# Substitutions in a minibinder against a Thermobacillus NIPSNAP protein

A proline in a loop between a helix and a strand marked the site chosen on the target, a NIPSNAP domain-containing protein from Thermobacillus. A 93-residue minibinder faced this surface with its second and third helices.

Target sequence: MFICFAEYRIAEENRERYLELMARLRPSYPMVYLYEGTDQPGLFVEVWEAGTREEAERLRAMRLAPDSPWNPVNRLASGTVRMWMFHSV

Starting binder sequence: SGRAAIEAVARLFRATKEPQKFYNIAMGLIDFLISTGGRLSRPRRERYREGLKEAAGMSEEQVDALFRALASLSAEDLKELKRVLDELQAAAQ

This is the structural model for those sequences.
Amino acid sequence: MFICFAEYRIAEENRERYLELMARLRPSYPMVYLYEGTDQPGLFVEVWEAGTREEAERLRAMRLAPDSPWNPVNRLASGTVRMWMFHSV
Amino acid sequence: SGRAAIEAVARLFRATKEPQKFYNIAMGLIDFLISTGGRLSRPRRERYREGLKEAAGMSEEQVDALFRALASLSAEDLKELKRVLDELQAAAQ
Repeated sequence: MFICFAEYRIAEENRERYLELMARLRPSYPMVYLYEGTDQPGLFVEVWEAGTREEAERLRAMRLAPDSPWNPVNRLASGTVRMWMFHSV
Repeated sequence: SGRAAIEAVARLFRATKEPQKFYNIAMGLIDFLISTGGRLSRPRRERYREGLKEAAGMSEEQVDALFRALASLSAEDLKELKRVLDELQAAAQ
């Protein structure tokens, strides 16, 4: 199993808009799990699950593409959204 | 036969009002079926079923038909189905 991992901050004034946006996106992306730092309010993590490396690469490319449906998330995030790929051991 | 099941999935794709959402959800689902040898945890199966209904606008009957078709496919046929869905997605744009 593979995952793609992204971590970013959302400023408090953008939190409500961010969560509304994620509620609209999530039904189309059942492979995505969203977390907030238990001890770090405003720090968010996306975990994208894939069964194969090929699918993980496809998801990462789509998430980071210039025309991604997720680009509004990138505009709300502090800094540049980057995504790393990991596999289970 | 694997051909009949692949055609059943293709018919579901052509029937959807949300081909891009169907494509994205189905590709992830097929990918897990390939990597797990046809096994899905109940929580993962339910997340994909809900996504197909809520985002791809599928009825319960259509989702059941999709899962039946997928369950009949070998790993080789599932890889072929991914290619078929890529072609259908490209034609739909």

All structures and changes in binding described here were computed, and none was measured.

## Variant 1: I30A and F32Q

In binder helix 2, Ile30 had no stable target contact, while Phe32 lay against target Met1, Glu49, Ala50 and Gly51. The predicted effect of I30A and F32Q on binding was favorable, and this variant became the current lead. Ala30 stayed off the target and Gln32 only grazed it, but binder Lys82 gained a salt bridge to target Glu55, and binder Asn24 switched its hydrogen bond from target Ser28 to Tyr29. The benefit may have been indirect and could not be assigned to either substitution.

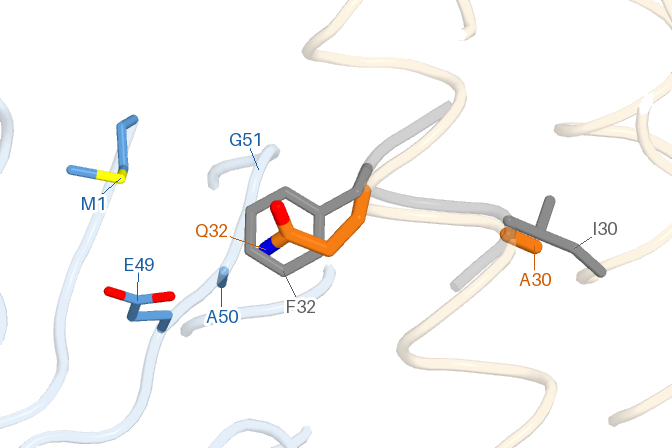
F32Q and I30A, with old side chains in gray, new ones in orange, and target Met1, Glu49, Ala50 and Gly51 in blue. Dashes in these pictures mark polar contacts in a single prediction; the text counts only contacts that most of the models share.

## Variant 2: G28N and R44W

Binder Gly28, in helix 2, brushed target Met31, Glu55 and Arg58, and Arg44, in helix 3, formed a salt bridge with target Glu49. With G28N and R44W, binding was predicted to be looser than in the current lead. Asn28 hydrogen-bonded to target Glu55 and the Glu49 backbone, but Trp44 made only slight contact. Losing the charge pair may have outweighed the new bonds.

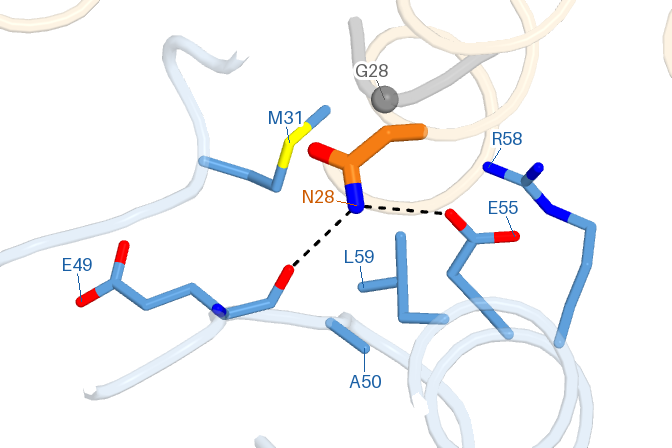
G28N beside target Met31, Glu49, Glu55 and Arg58.

## Variant 3: Y23T and D31V

In binder helix 2, Tyr23 just reached target Arg58, while Asp31 hydrogen-bonded to the target's Gly51–Thr52 loop, near Glu55. Carrying Y23T and D31V, the binder formed a far weaker modelled interaction than the current lead. Thr23 had no lasting contact, and Val31 rested on the loop without hydrogen bonds, plausibly leaving polar groups unsatisfied.

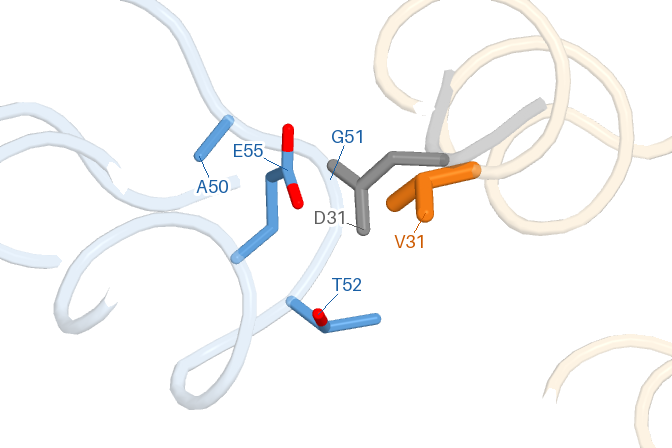
D31V beside target Gly51, Thr52 and Glu55.

## Variant 4: I25K and R47E

Binder Ile25, in helix 2, contacted target Ser28 and Pro30, while Arg47, in helix 3, hydrogen-bonded to target Tyr33 and the backbone of Pro30 and Val32. With I25K and R47E in place, the current lead was expected to be the better binder by far. The variant could not be placed reliably on the target. A charge against proline and the loss of arginine's hydrogen-bond donors were both possible causes.

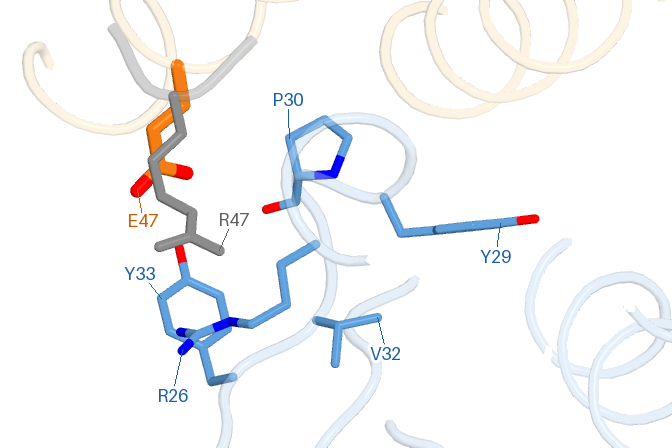
R47E, laid onto the earlier design's pose, near target Arg26, Pro30, Val32 and Tyr33.

## Variant 5: D31S

Binder Asp31 bonded to target Gly51 and Thr52 but held its negative charge close to target Glu55. The computed effect of D31S was favorable, making this the current lead. Ser31 kept the bond to the Gly51 backbone, and binder Asn24 gained bonds to target Ser28 and Arg58, although the Lys82 salt bridge disappeared. Serine probably relieved charge repulsion while still satisfying the loop.

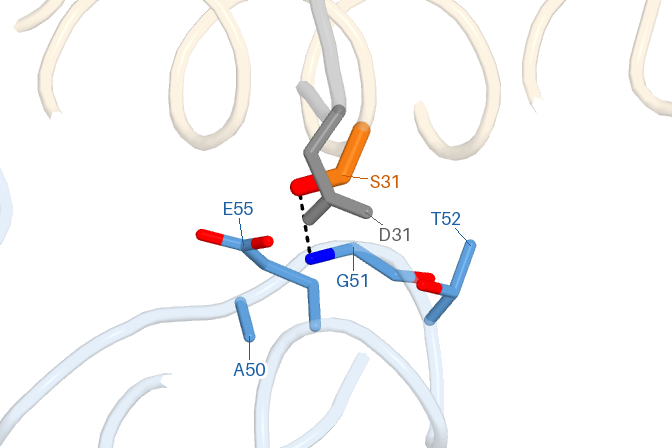
D31S with target Ala50, Gly51, Thr52 and Glu55.

## Variant 6: E54D

Glu54, in binder helix 3, made glancing contact with target Pro27. Predicted binding with E54D was about the same as that of the current lead, which was retained. The shorter acid touched Pro27 just as lightly, consistent with a peripheral position.

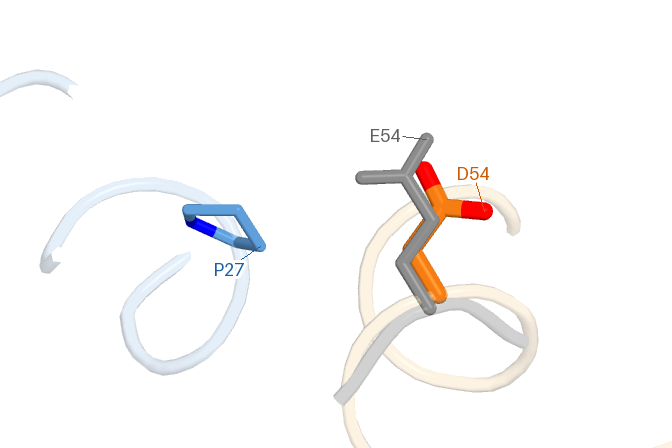
E54D near target Pro27.

## Variant 7: N24A

Asn24, in binder helix 2, lay against target Tyr29 and hydrogen-bonded to Arg58 and the Ser28 backbone. Carrying N24A, the binder was predicted to interact more weakly than the current lead. Ala24 only skimmed target Met31, Glu55 and Arg58, suggesting that a methyl group lacked the necessary reach and polarity.

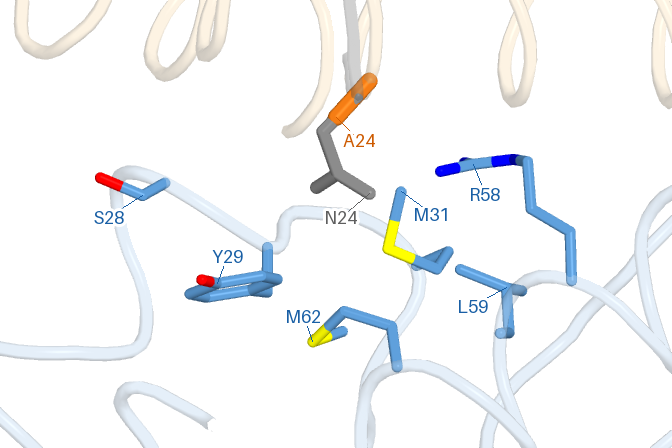
N24A among target Ser28, Tyr29 and Arg58.

## Variant 8: N24Q and G28H

Binder Asn24 bridged target Ser28 and Arg58, and the backbone of binder Gly28 bonded to target Glu55. Once N24Q and G28H were introduced, the current lead was much the better predicted binder. Gln24 kept the Ser28 bond but lost Arg58. His28 contacted target Met31, Glu55 and Leu59, while binder Ser31 lost its packing, so the added bulk may have disturbed the seating of helix 2.

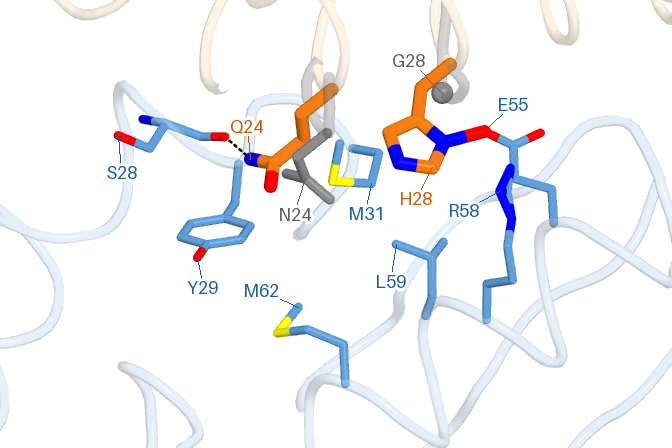
N24Q and G28H with target Ser28, Tyr29, Met31, Glu55 and Arg58.

## Variant 9: K82R

Lys82, in binder helix 5, had no persistent target contact in the current lead. The predicted effect of K82R was neutral, and it was not kept. Arg82 and binder Met27 both settled against target Arg58, but bringing two positive charges together may have offset that packing.

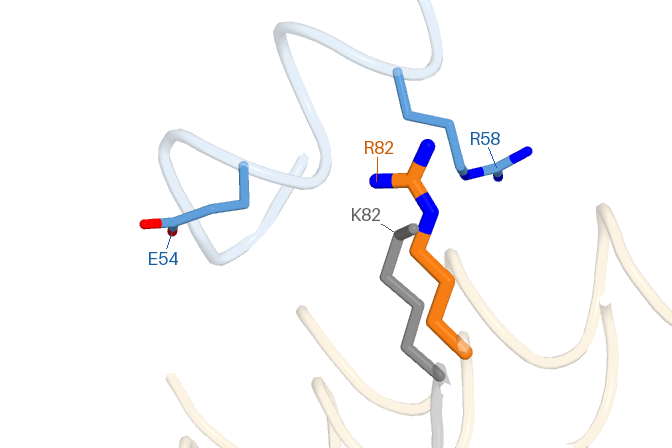
K82R near target Glu54 and Arg58.

## Variant 10: E54L

Binder Glu54 lightly touched target Pro27. In the model, E54L was essentially indistinguishable from the current lead and was set aside. Leu54 also only grazed the proline, suggesting that neither charge nor hydrophobicity mattered much here.

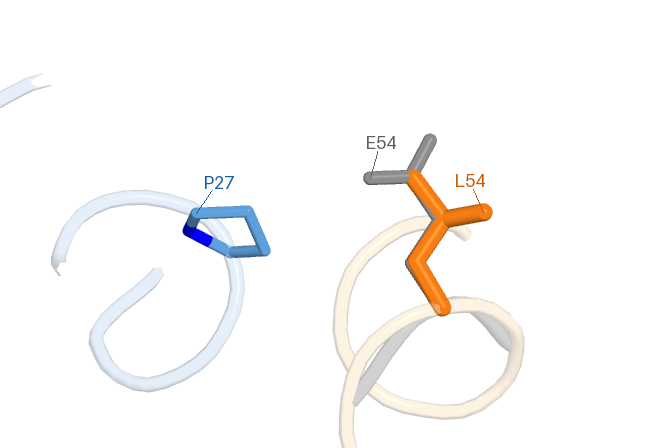
E54L near target Pro27.

## Variant 11: R47M

Binder Arg47 lay against target Tyr33 and bonded to the backbone of Pro30 and Val32, close to the like-charged target Arg26. Carrying R47M, the binder formed a weaker computed interaction than the current lead. Met47 scarcely reached Pro30 and Tyr33. The backbone hydrogen bonds were apparently worth more than relief from repulsion.

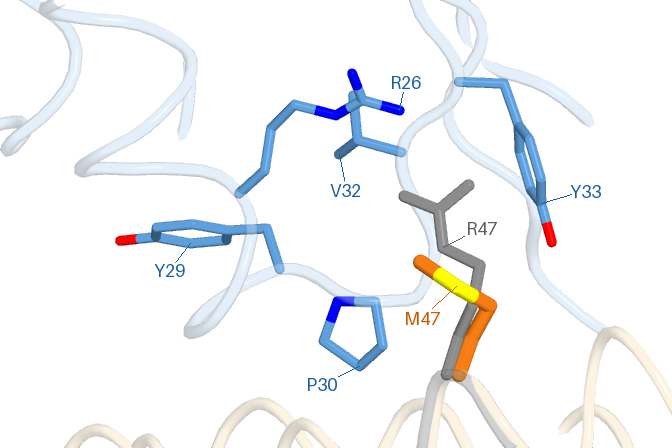
R47M with target Arg26, Pro30, Val32 and Tyr33.

## Variant 12: I25V and S31M

Binder Ile25 rested on target Ser28 and Pro30, and binder Ser31 on target Gly51 and Glu55. With I25V and S31M in place, the current lead was expected to bind far better. No dependable binding geometry emerged. Methionine may have been too large for the space beside the loop, although the valine could also have contributed.

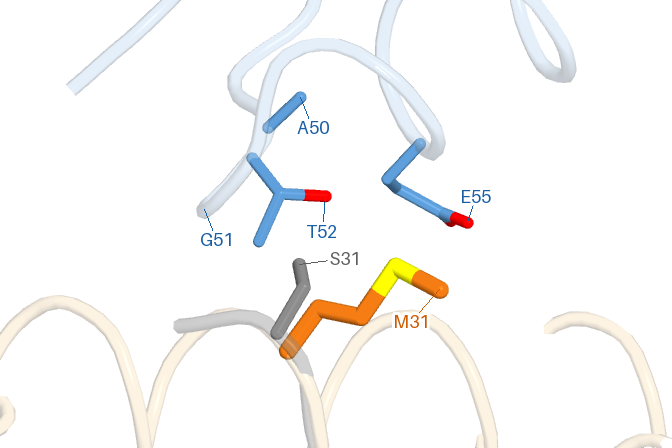
S31M with target Gly51, Thr52 and Glu55.

## Variant 13: N24H

Binder Asn24 engaged target Ser28, Tyr29 and Arg58. The modelled effect of N24H was neutral, leaving the current lead unchanged. His24 retained Tyr29 packing and a hydrogen bond to Arg58, and new contact with target Met62 perhaps compensated for the bonds lost.

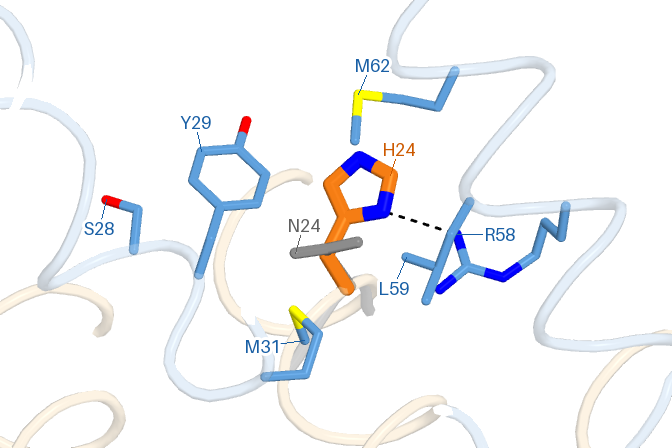
N24H among target Tyr29, Arg58 and Met62.

## Variant 14: N24H and S31A

Binder Asn24 bonded to target Ser28 and Arg58, and binder Ser31 to the backbone of target Gly51. N24H with S31A was predicted to bind more loosely than the current lead. His24 behaved as it had alone, whereas Ala31 kept its packing but lost the hydrogen bond. Since N24H alone was neutral, the loss pointed to the serine hydroxyl.

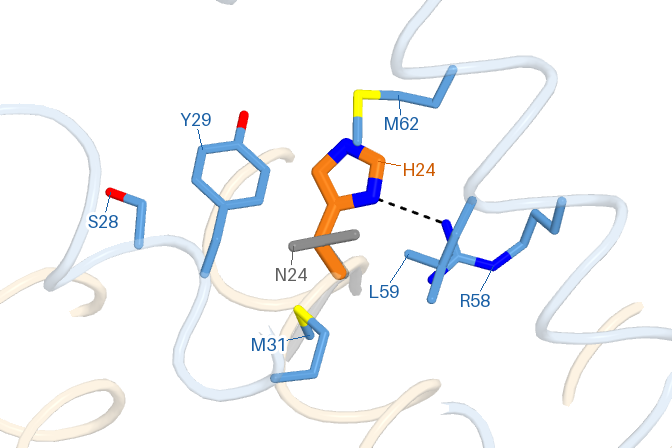
N24H in the double variant, with target Ser28, Tyr29, Arg58 and Met62.

## Variant 15: G51S and K82M

The binder's own Gly51, in helix 3, just touched target Pro27, and binder Lys82 had no stable partner on the target. Carrying G51S and K82M, the binder formed a stronger predicted interaction and became the current lead. Ser51 hydrogen-bonded to the Pro27 backbone and met target Pro30, while Met82 brushed target Thr52 and Glu55. Binder Met27 and Ile34 gained packing, though Asn24 and Ile25 lost contacts with target Ser28. The new backbone bond was a plausible cause, but neither substitution was tested alone.

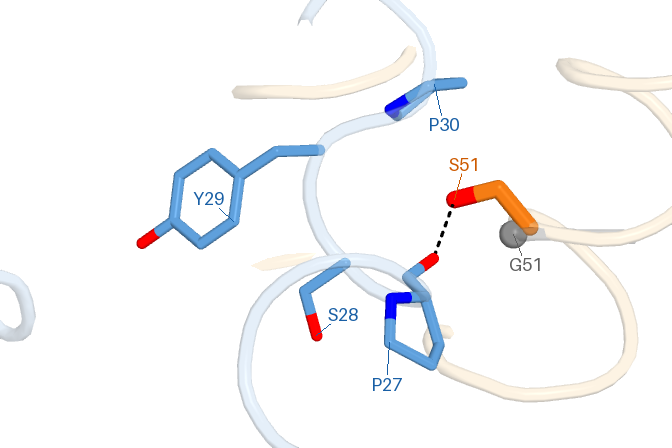
G51S beside target Pro27, Ser28, Tyr29 and Pro30.

## Variant 16: S31K

Binder Ser31 still bonded to target Gly51 and lay against Glu55. With S31K introduced, the current lead was by far the better predicted binder. The variant had no reliable placement, suggesting that lysine's length outweighed any attraction to Glu55.

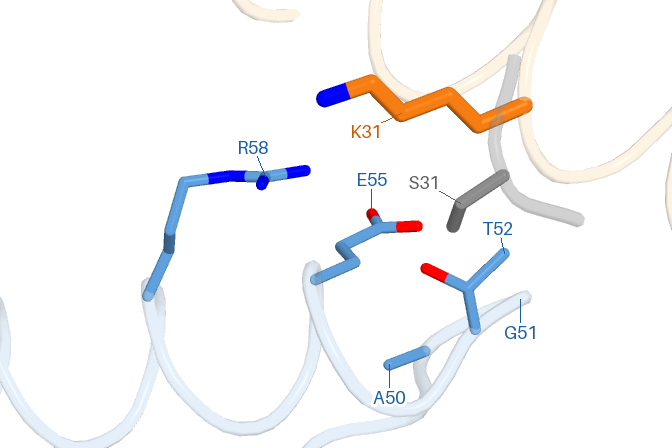
S31K with target Gly51, Thr52, Glu55 and Arg58.

## Variant 17: Y48F

Tyr48, in binder helix 3, rested against target Pro30. The predicted effect of Y48F was neutral, and it was not adopted. Phe48 contacted target Pro30 and Met31, implying that the ring sufficed without its hydroxyl.

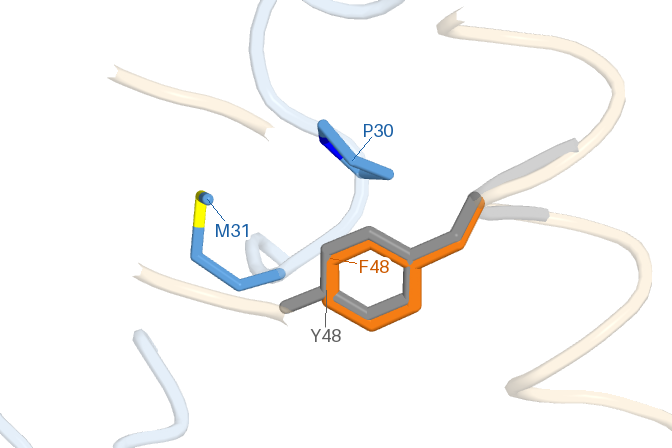
Y48F beside target Pro30 and Met31.

## The resulting design and what the predictions favored

Variant 15 was the best design overall, combining I30A, D31S, F32Q, G51S and K82M. It was predicted to bind far better than the starting design, with a confidently modelled interface.

Final binder sequence: SGRAAIEAVARLFRATKEPQKFYNIAMGLASQLISTGGRLSRPRRERYRESLKEAAGMSEEQVDALFRALASLSAEDLKELMRVLDELQAAAQ

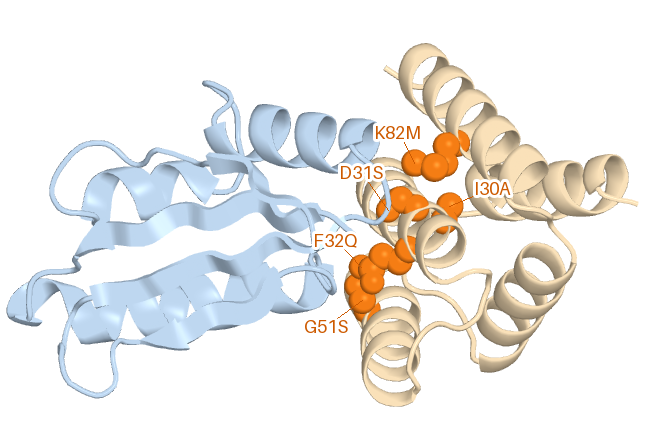
The final complex, with the target in pale blue, the binder in pale orange and side chains that differ from the start as orange spheres.

The predictions favored hydrogen bonds to exposed target backbone, supported by packing around target Pro30. On binder helix 2, position 31 did best with serine, a small, neutral partner for target Gly51. Aspartate was poorer there and lysine much poorer, and nonpolar replacements lost ground in paired substitutions. Binder position 24 suited asparagine or histidine, each able to lie against target Tyr29 and bond to Arg58.

On binder helix 3, the models favored Arg47 for the backbone of target Pro30 and Val32 and, on evidence from pairs only, Arg44 opposite target Glu49 and Ser51 beside target Pro27. Binder Ile25 and an aromatic ring at position 48 covered Pro30, while binder positions 54 and 82 tolerated change. The predictions argued against removing either arginine, placing long side chains at position 31 and, less certainly, enlarging binder Gly28 or replacing Ile25.